Engineer: The target is an acyl carrier protein from Actinomycetota: MSEEIQQQLRTFIVEEIFGDSGMEVPADMPLLSGFLDSFGLMQLLNFIEDTYDVAIANREVVDENFASLGAVAAFVGRKLAGKE

The starting nanobody, numbered sequentially like the target, is: EVQLVESGGGLVRAGGSLRLSCAASLRGITSNNYTMGWFRQDPGKEREFVAAIRWLDGSTSYPDSVKGRFTISKDNARNAVYLQMNNLKPEDTAVYYCAVFIRDPELGRQIAYWGQGTQVTVSS

Predicted complex (target, then binder):
């Protein structure tokens, strides 16, 4: 589940946010406080909310949840577990 | 209209130091809300993140493997970033790439632009 979520997020980031379908995103690449700009963050949040049918509060948009690809995948996993 | 040129690579003994430079031509770019950084790659392996600096506020990020040994810095006037590499180890041997992630207003996306790479070889 988490690895499947991580791959879906990686594909979206590479193809839709960064516009480069051949790019590899290293697992430790900084996102929220690094390479992702505010529009890219908005695109990612919309993708997550639409794809997984979850809601993300502004207070949840912090490095603990969004600092890296792995962190985001774990965060999405926690949101999905909470829907049940 | 984005061009990146790396320099400063070479052969150095373990424990030594090198300073990499990356000159950026960012013609037509009016925002300073972008991130520049360094990545490295061995043949046949995934590209590894090394250092990042956000242009607007100067904040930096490093993975644990280089933290305390590598320092990224910027020169606003020259649109350049530098990577000071101290206490180099053989495992730091790689091709080092400069990158900038910047919003392209016509495409509505962030585009990653890459330099050609500069070889760093650390010998025992």
């Amino acid at each position: 589940m988490s690895e499947e979520i991580q791959q879906q997020l990686r594909t979206f980031i590479v193809e839709e946010i960064f516009g480069d379908s051949g790019m590899e995103v290293p697992a430790d690449m900084p996102l929220l406080s690094g390479f992702l700009d505010s529009f890219g963050l908005m695109q990612l949040l919309n993708f997550i909310e639409d794809t997984y049918d979850v809601a993300i509060a502004n207070r949840e948009v912090v490095d603990e949840n969004f600092a890296s690809l792995g962190a985001v995948a774990a965060f999405v996993g926690r949101k999905l577990a909470g829907k049940e | 209209e984005v061009q990146l040129v790396e320099s400063g690579g070479g052969l150095v003994r373990a424990g030594g130091s090198l300073r990499l430079s990356c000159a950026a031509s960012l013609r037509g770019i009016t925002s300073n809300n972008y991130t520049m950084g360094w990545f490295r790659q061995d043949p046949g392996k995934e590209r590894e993140f090394v250092a990042a600096i956000r242009w607007l506020d100067g904040s930096t990020s490093y993975p644990d493997s280089v933290k305390g040994r590598f320092t990224i810095s910027k020169d606003n006037a020259r649109n350049a970033v530098y990577l000071q590499m101290n206490n180099l180890k053989p495992e730091d041997t790689a091709v080092y790439y400069c990158a900038v992630f910047i919003r392209d207003p016509e495409l509505g996306r962030q585009i990653a632009y890459w330099g050609q790479g500069t070889q760093v070889t650390v010998s025992s």

Analyst: All structures and effects on binding here come from a model's assessment of the interface, not from measurement.

Engineer: What does R54Q+Q110Y do to the starting nanobody?

Analyst: It is predicted to diminish binding greatly, so the start remains the baseline. Binder Arg54, in CDR2, hydrogen bonds to the backbone of target Leu32 and Gly34. Binder Gln110, in CDR3, bonds to the backbone of target Ile17, Phe35 and Asp37 and rests against Phe18 and Leu36. The variant cannot be placed reliably, so I can only infer that shortening one side chain or enlarging the other disrupts this network.

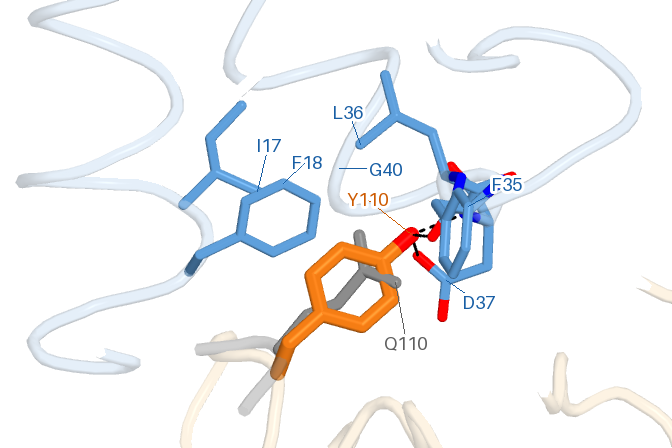
Q110Y beside target Ile17, Phe18, Phe35 and Asp37, with the old side chain gray, the new one orange and target residues blue. Here and below, any dashes link polar atoms that lie close in one sampled model; some don't hold up in repeat predictions, and the text doesn't count them.

Engineer: How about F101L+R109D, both in CDR3?

Analyst: That is a far poorer predicted binder, with no dependable pose. In the baseline, Phe101 lies on a hydrophobic patch formed by target Phe18, Met23, Met29 and Phe35. Binder Arg109 makes a salt bridge with target Glu16 and bonds to the backbone of Glu15. Aspartate could be repelled by those acids, although its effect cannot be separated from the leucine's.

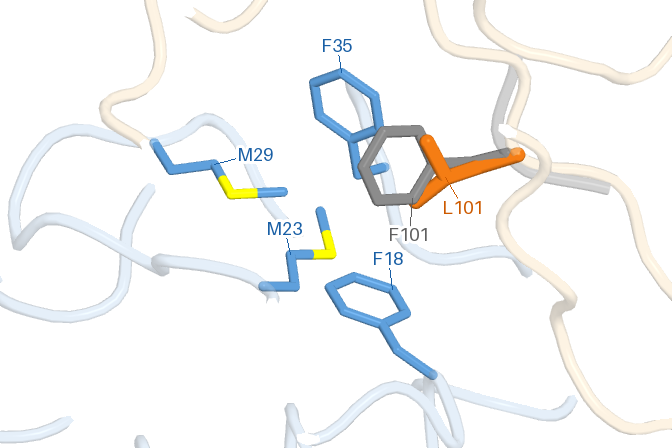
F101L with target Phe18, Met23, Met29 and Phe35.

Engineer: And T35F+F101V?

Analyst: This pair is predicted to diminish binding. Binder Thr35, in CDR1, bonds to the backbone of target Gly34 and touches target Phe35. Phenylalanine replaces its hydroxyl with a bulky ring, while valine at binder position 101 offers the hydrophobic patch less surface. Either could matter, and the new placement is too uncertain to say which.

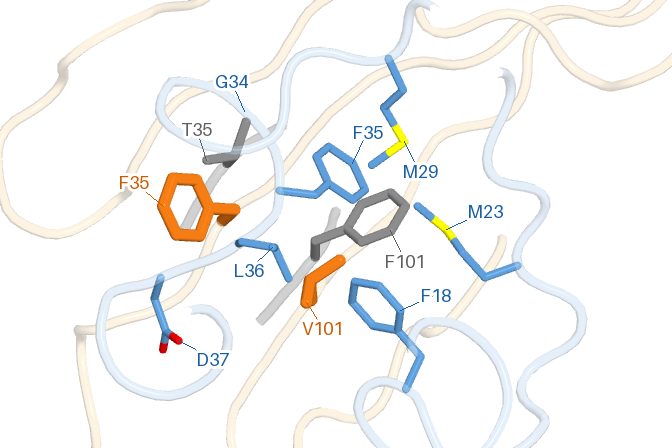
T35F+F101V with target Phe18, Met23, Met29, Gly34 and Phe35.

Engineer: What happens with R54W+R103K?

Analyst: Predicted binding is sharply diminished, and no clear pose emerges. The baseline's Arg103, in CDR3, forms a salt bridge with target Asp37 and leans on target Phe39. Lysine keeps the charge but lacks arginine's flat guanidinium group. Tryptophan at binder position 54 may also be unable to reproduce arginine's bonds to the target backbone.

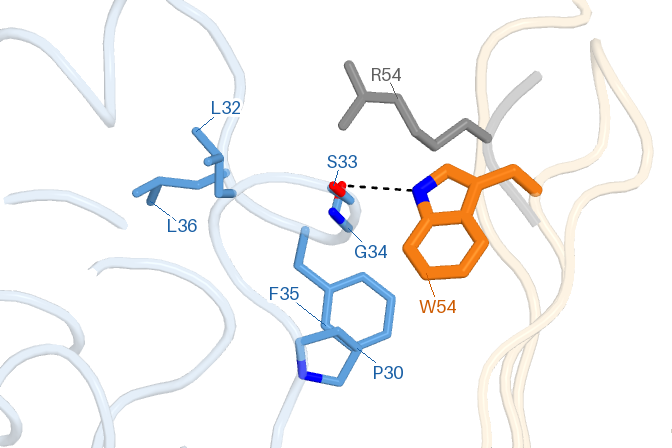
R54W near target Leu32, Ser33, Gly34 and Phe35.

Engineer: Where does G37R+I111L land?

Analyst: It is a much poorer predicted binder. Binder Gly37, in CDR1, only grazes target Phe35, as binder Ile111, in CDR3, does target Phe18. A glycine so close to an aromatic ring may leave no room for arginine, but without a trustworthy pose that is conjecture.

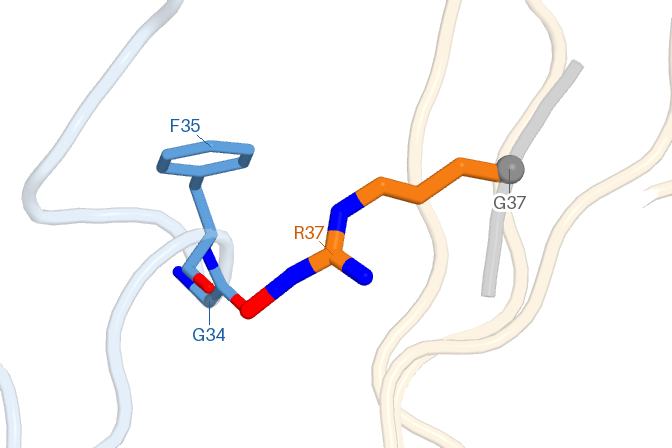
G37R next to target Gly34 and Phe35.

Engineer: What about F101H+R103Q?

Analyst: It is predicted to diminish binding severely, and the new contacts are unresolved. Histidine would bring a more polar ring to the hydrophobic patch, and glutamine cannot form the salt bridge with target Asp37. Both are plausible costs.

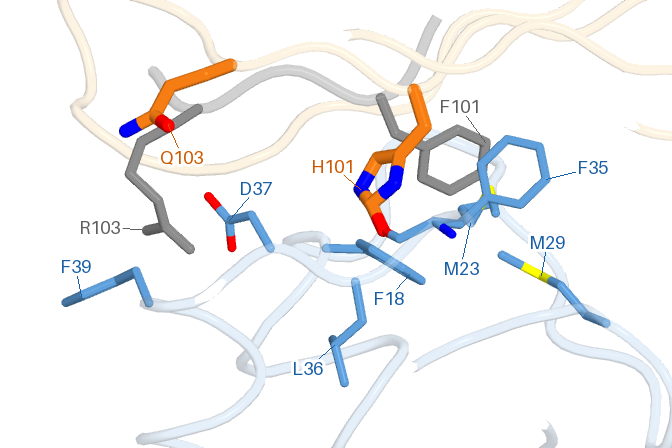
F101H+R103Q with target Phe18, Met23, Phe35, Asp37 and Phe39.

Engineer: How does G37S+R103L compare with the baseline?

Analyst: Again it is a far poorer predicted binder with no reliable placement. Leucine might still lie against target Phe39, but it offers Asp37 no opposite charge, and serine adds bulk near target Phe35. Each replacement of binder Arg103 so far comes with a second mutation, so the case for arginine is only suggestive.

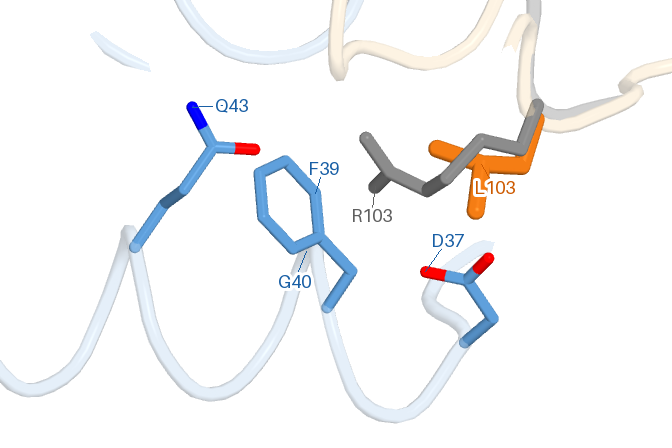
R103L with target Asp37, Phe39, Gly40 and Gln43.

Engineer: And two tyrosines, F101Y+Q110Y?

Analyst: They are predicted to diminish binding heavily, leaving the starting design as the baseline. One would add a hydroxyl at the hydrophobic patch, and the other puts a ring where glutamine bonds to the target backbone. No convincing pose is available to distinguish the two, though Q110Y also figures in the first round's large loss.

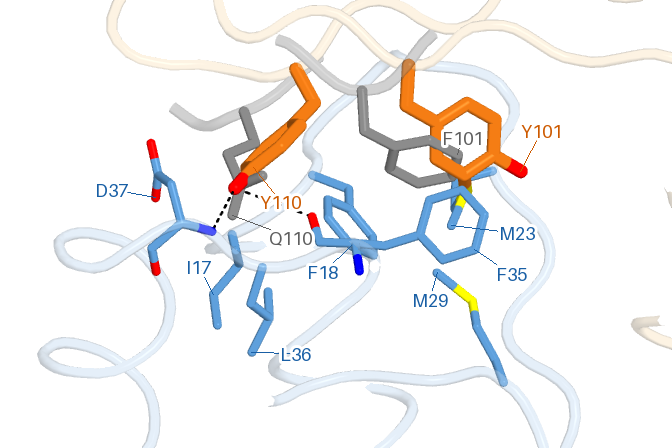
F101Y+Q110Y among target Ile17, Phe18, Met23, Phe35 and Asp37.

Engineer: What does T35S+F101V give?

Analyst: A better predicted binder, which becomes the baseline. Binder Ser35 keeps the bond to the backbone of target Gly34 and the contact with target Phe35. Binder Val101 still meets target Phe18 and Phe35, though it no longer reaches the methionines. Elsewhere in CDR3, Ile111 now touches target Ser21, Ala112 makes a backbone hydrogen bond to that serine, and Arg103 settles against target Asp37. Smaller side chains may let the loop sit closer. Since T35F+F101V carries the same valine, serine is favored over phenylalanine at binder position 35, but neither mutation alone can be credited with the gain over the start.

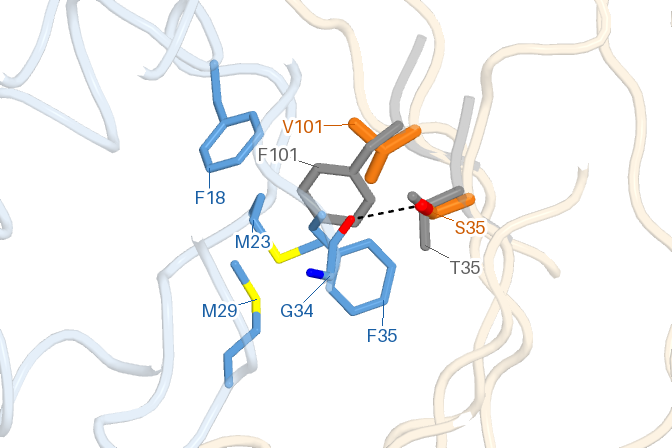
T35S+F101V with target Phe18, Met23, Met29, Gly34 and Phe35.

Engineer: From that baseline, what does S35N+R54S do?

Analyst: It is predicted to diminish binding and is not kept. Binder Asn35 retains serine's contacts, whereas Ser54 loses arginine's hydrogen bond and packing with target Gly34. A new backbone bond from binder Arg47 to target Glu24 apparently does not compensate. The contacts point toward position 54, without clearing the asparagine.

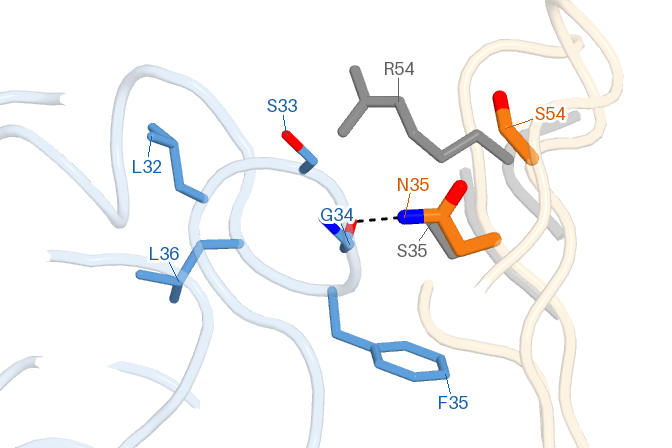
S35N+R54S beside target Leu32, Ser33, Gly34 and Phe35.

Engineer: How does L56I+S59N+R109K fare?

Analyst: The trio is predicted to boost binding and is carried forward. In CDR2, Ser59 only brushes target Ser33, while the longer Asn59 hydrogen bonds to its backbone. Binder Lys109 trades arginine's salt bridge with target Glu16 for packing against it, bonds to the backbone of target Glu15, and stays against Gly19. Binder residue 56 has no lasting target contact in either form. The added bonds to the target backbone may explain the gain.

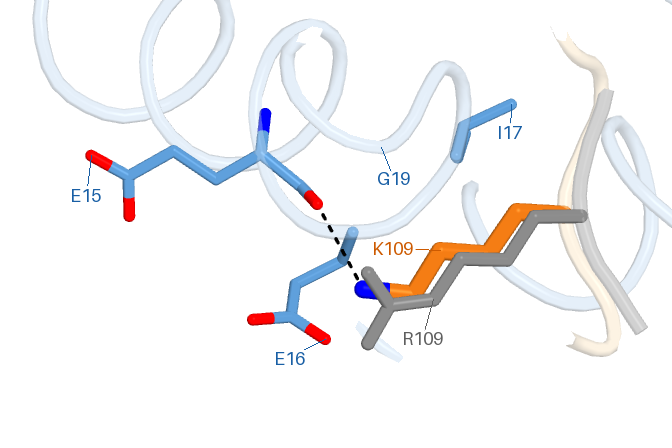
R109K with target Glu15, Glu16, Ile17 and Gly19.

Engineer: What about V101Q+I111L?

Analyst: That makes a much poorer predicted binder, so the baseline stands. The mutated residues keep their partners: Gln101 meets target Phe18 and Phe35, and Leu111 meets target Ser21. However, the binder's framework Phe39 loses contact with target Pro26 and Met29, even as binder Lys109 gains a salt bridge and a hydrogen bond with target Glu16. Burying a polar amide against aromatic rings is a likely cost, though the leucine may contribute.

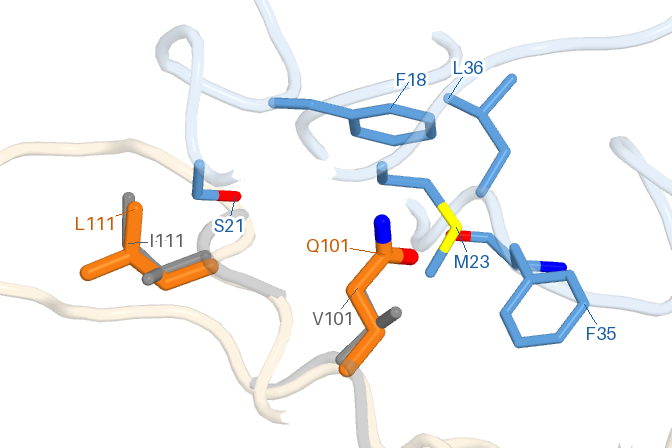
V101Q+I111L with target Phe18, Ser21, Met23 and Phe35.

Engineer: And S35I+D104N+E106A?

Analyst: Together they are predicted to diminish binding greatly. The nanobody adopts a different pose, in which Ile35 lies against target Phe39, Met42, Gln43 and Asn46, and serine's bond to target Gly34 is gone. Binder positions 104 and 106, in CDR3, make no consistent target contact before or after.

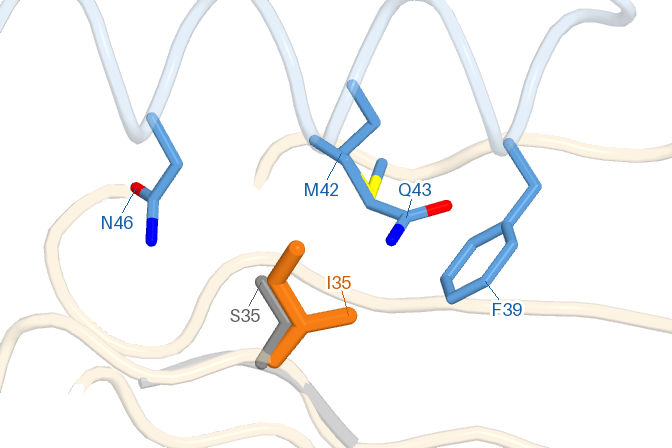
S35I with target Phe39, Met42, Gln43 and Asn46, the old binder overlaid on the new pose.

Engineer: What does D104N+E106A do by itself?

Analyst: It is predicted to boost binding and becomes the baseline. That isolates S35I as the cause of the previous round's loss, perhaps because isoleucine is bulkier and has no hydroxyl. Neither Asn104 nor Ala106 engages the target steadily, so direct contacts do not explain the gain, although binder Lys109 switches from packing against target Glu16 to a salt bridge with it. Removing two negative charges may ease repulsion from this acidic target.

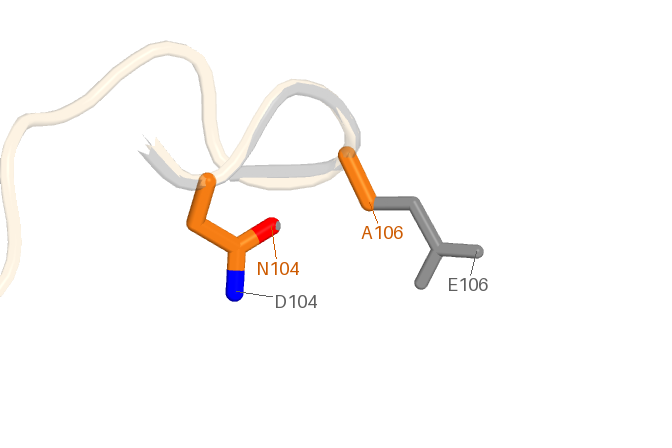
D104N+E106A on the binder, with no target residue near enough to be drawn.

Engineer: How does R54K+N59S+K109R turn out?

Analyst: It is a poorer predicted binder and is set aside. Binder Lys54 touches target Gly34 but loses arginine's contact with Ser33, and binder Ser59 gives up the bond to that serine's backbone. Binder Arg109 keeps only the contact with target Gly19, without lysine's bonds to Glu15 and Glu16. Net charge is unchanged, which suggests that side-chain shape and reach matter here.

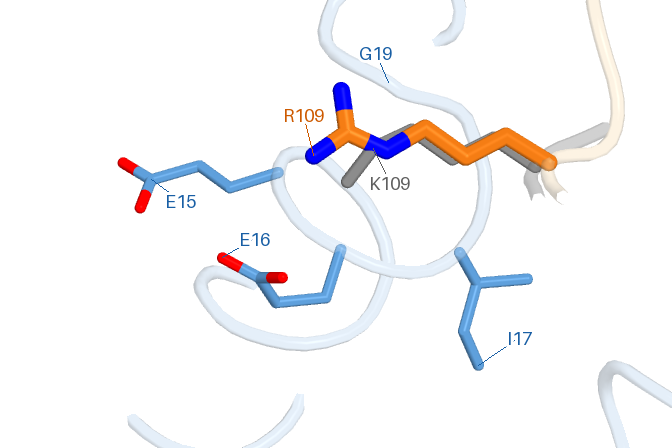
K109R with target Glu15, Glu16, Ile17 and Gly19.

Engineer: What about I29V+S35I?

Analyst: Predicted binding is greatly diminished, and the pose is uncertain. Binder Ile29, in CDR1, has no stable target contact in the baseline, whereas Ser35 bonds to target Gly34. Given its earlier effect, S35I is the likelier cause.

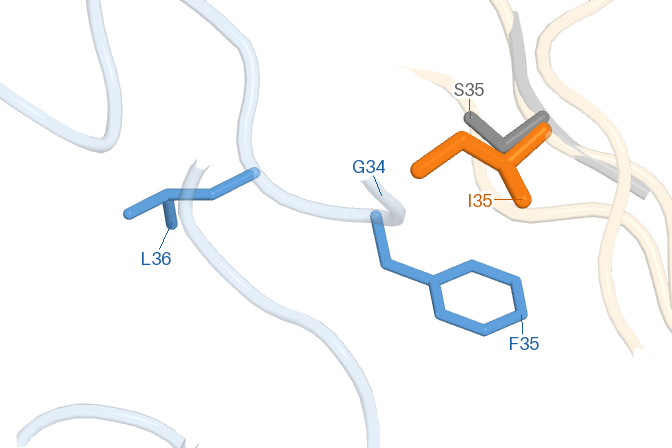
S35I near target Gly34, Phe35 and Leu36, the variant overlaid on the earlier design's pose.

Engineer: Which design is best overall?

Analyst: The one carrying T35S+L56I+S59N+F101V+D104N+E106A+R109K. It is a far better predicted binder than the start, with a confidently modelled interface. Its sequence is: EVQLVESGGGLVRAGGSLRLSCAASLRGITSNNYSMGWFRQDPGKEREFVAAIRWIDGNTSYPDSVKGRFTISKDNARNAVYLQMNNLKPEDTAVYYCAVVIRNPALGKQIAYWGQGTQVTVSS

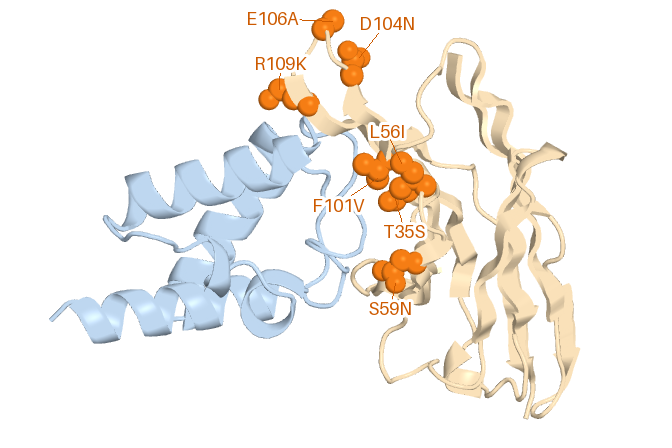
The whole final complex, with the target pale blue, the binder pale orange and side chains that differ from the start as orange spheres.

Engineer: So what does this target want from a binder?

Analyst: The predictions favor nonpolar cover for the patch around target Phe35, supplied by binder Phe39, Phe49, Ala52 and Val101. Around it they favor hydrogen bonds to the target backbone: a small serine at binder position 35 for target Gly34, Asn59 for target Ser33, and Gln110 for target Ile17, Phe35 and Asp37. They also favor positive side chains facing acids, with binder Arg103 at target Asp37 and Lys109 at target Glu16, and neutral residues at binder positions 104 and 106.

The clearest thing to avoid is a bulky hydrophobic residue at binder position 35. With less certainty, because those mutations come in combinations, the predictions also disfavor polar residues at 101, an acid at 109, tyrosine at 110, and replacing the binder's Gly37, Arg54 or Arg103.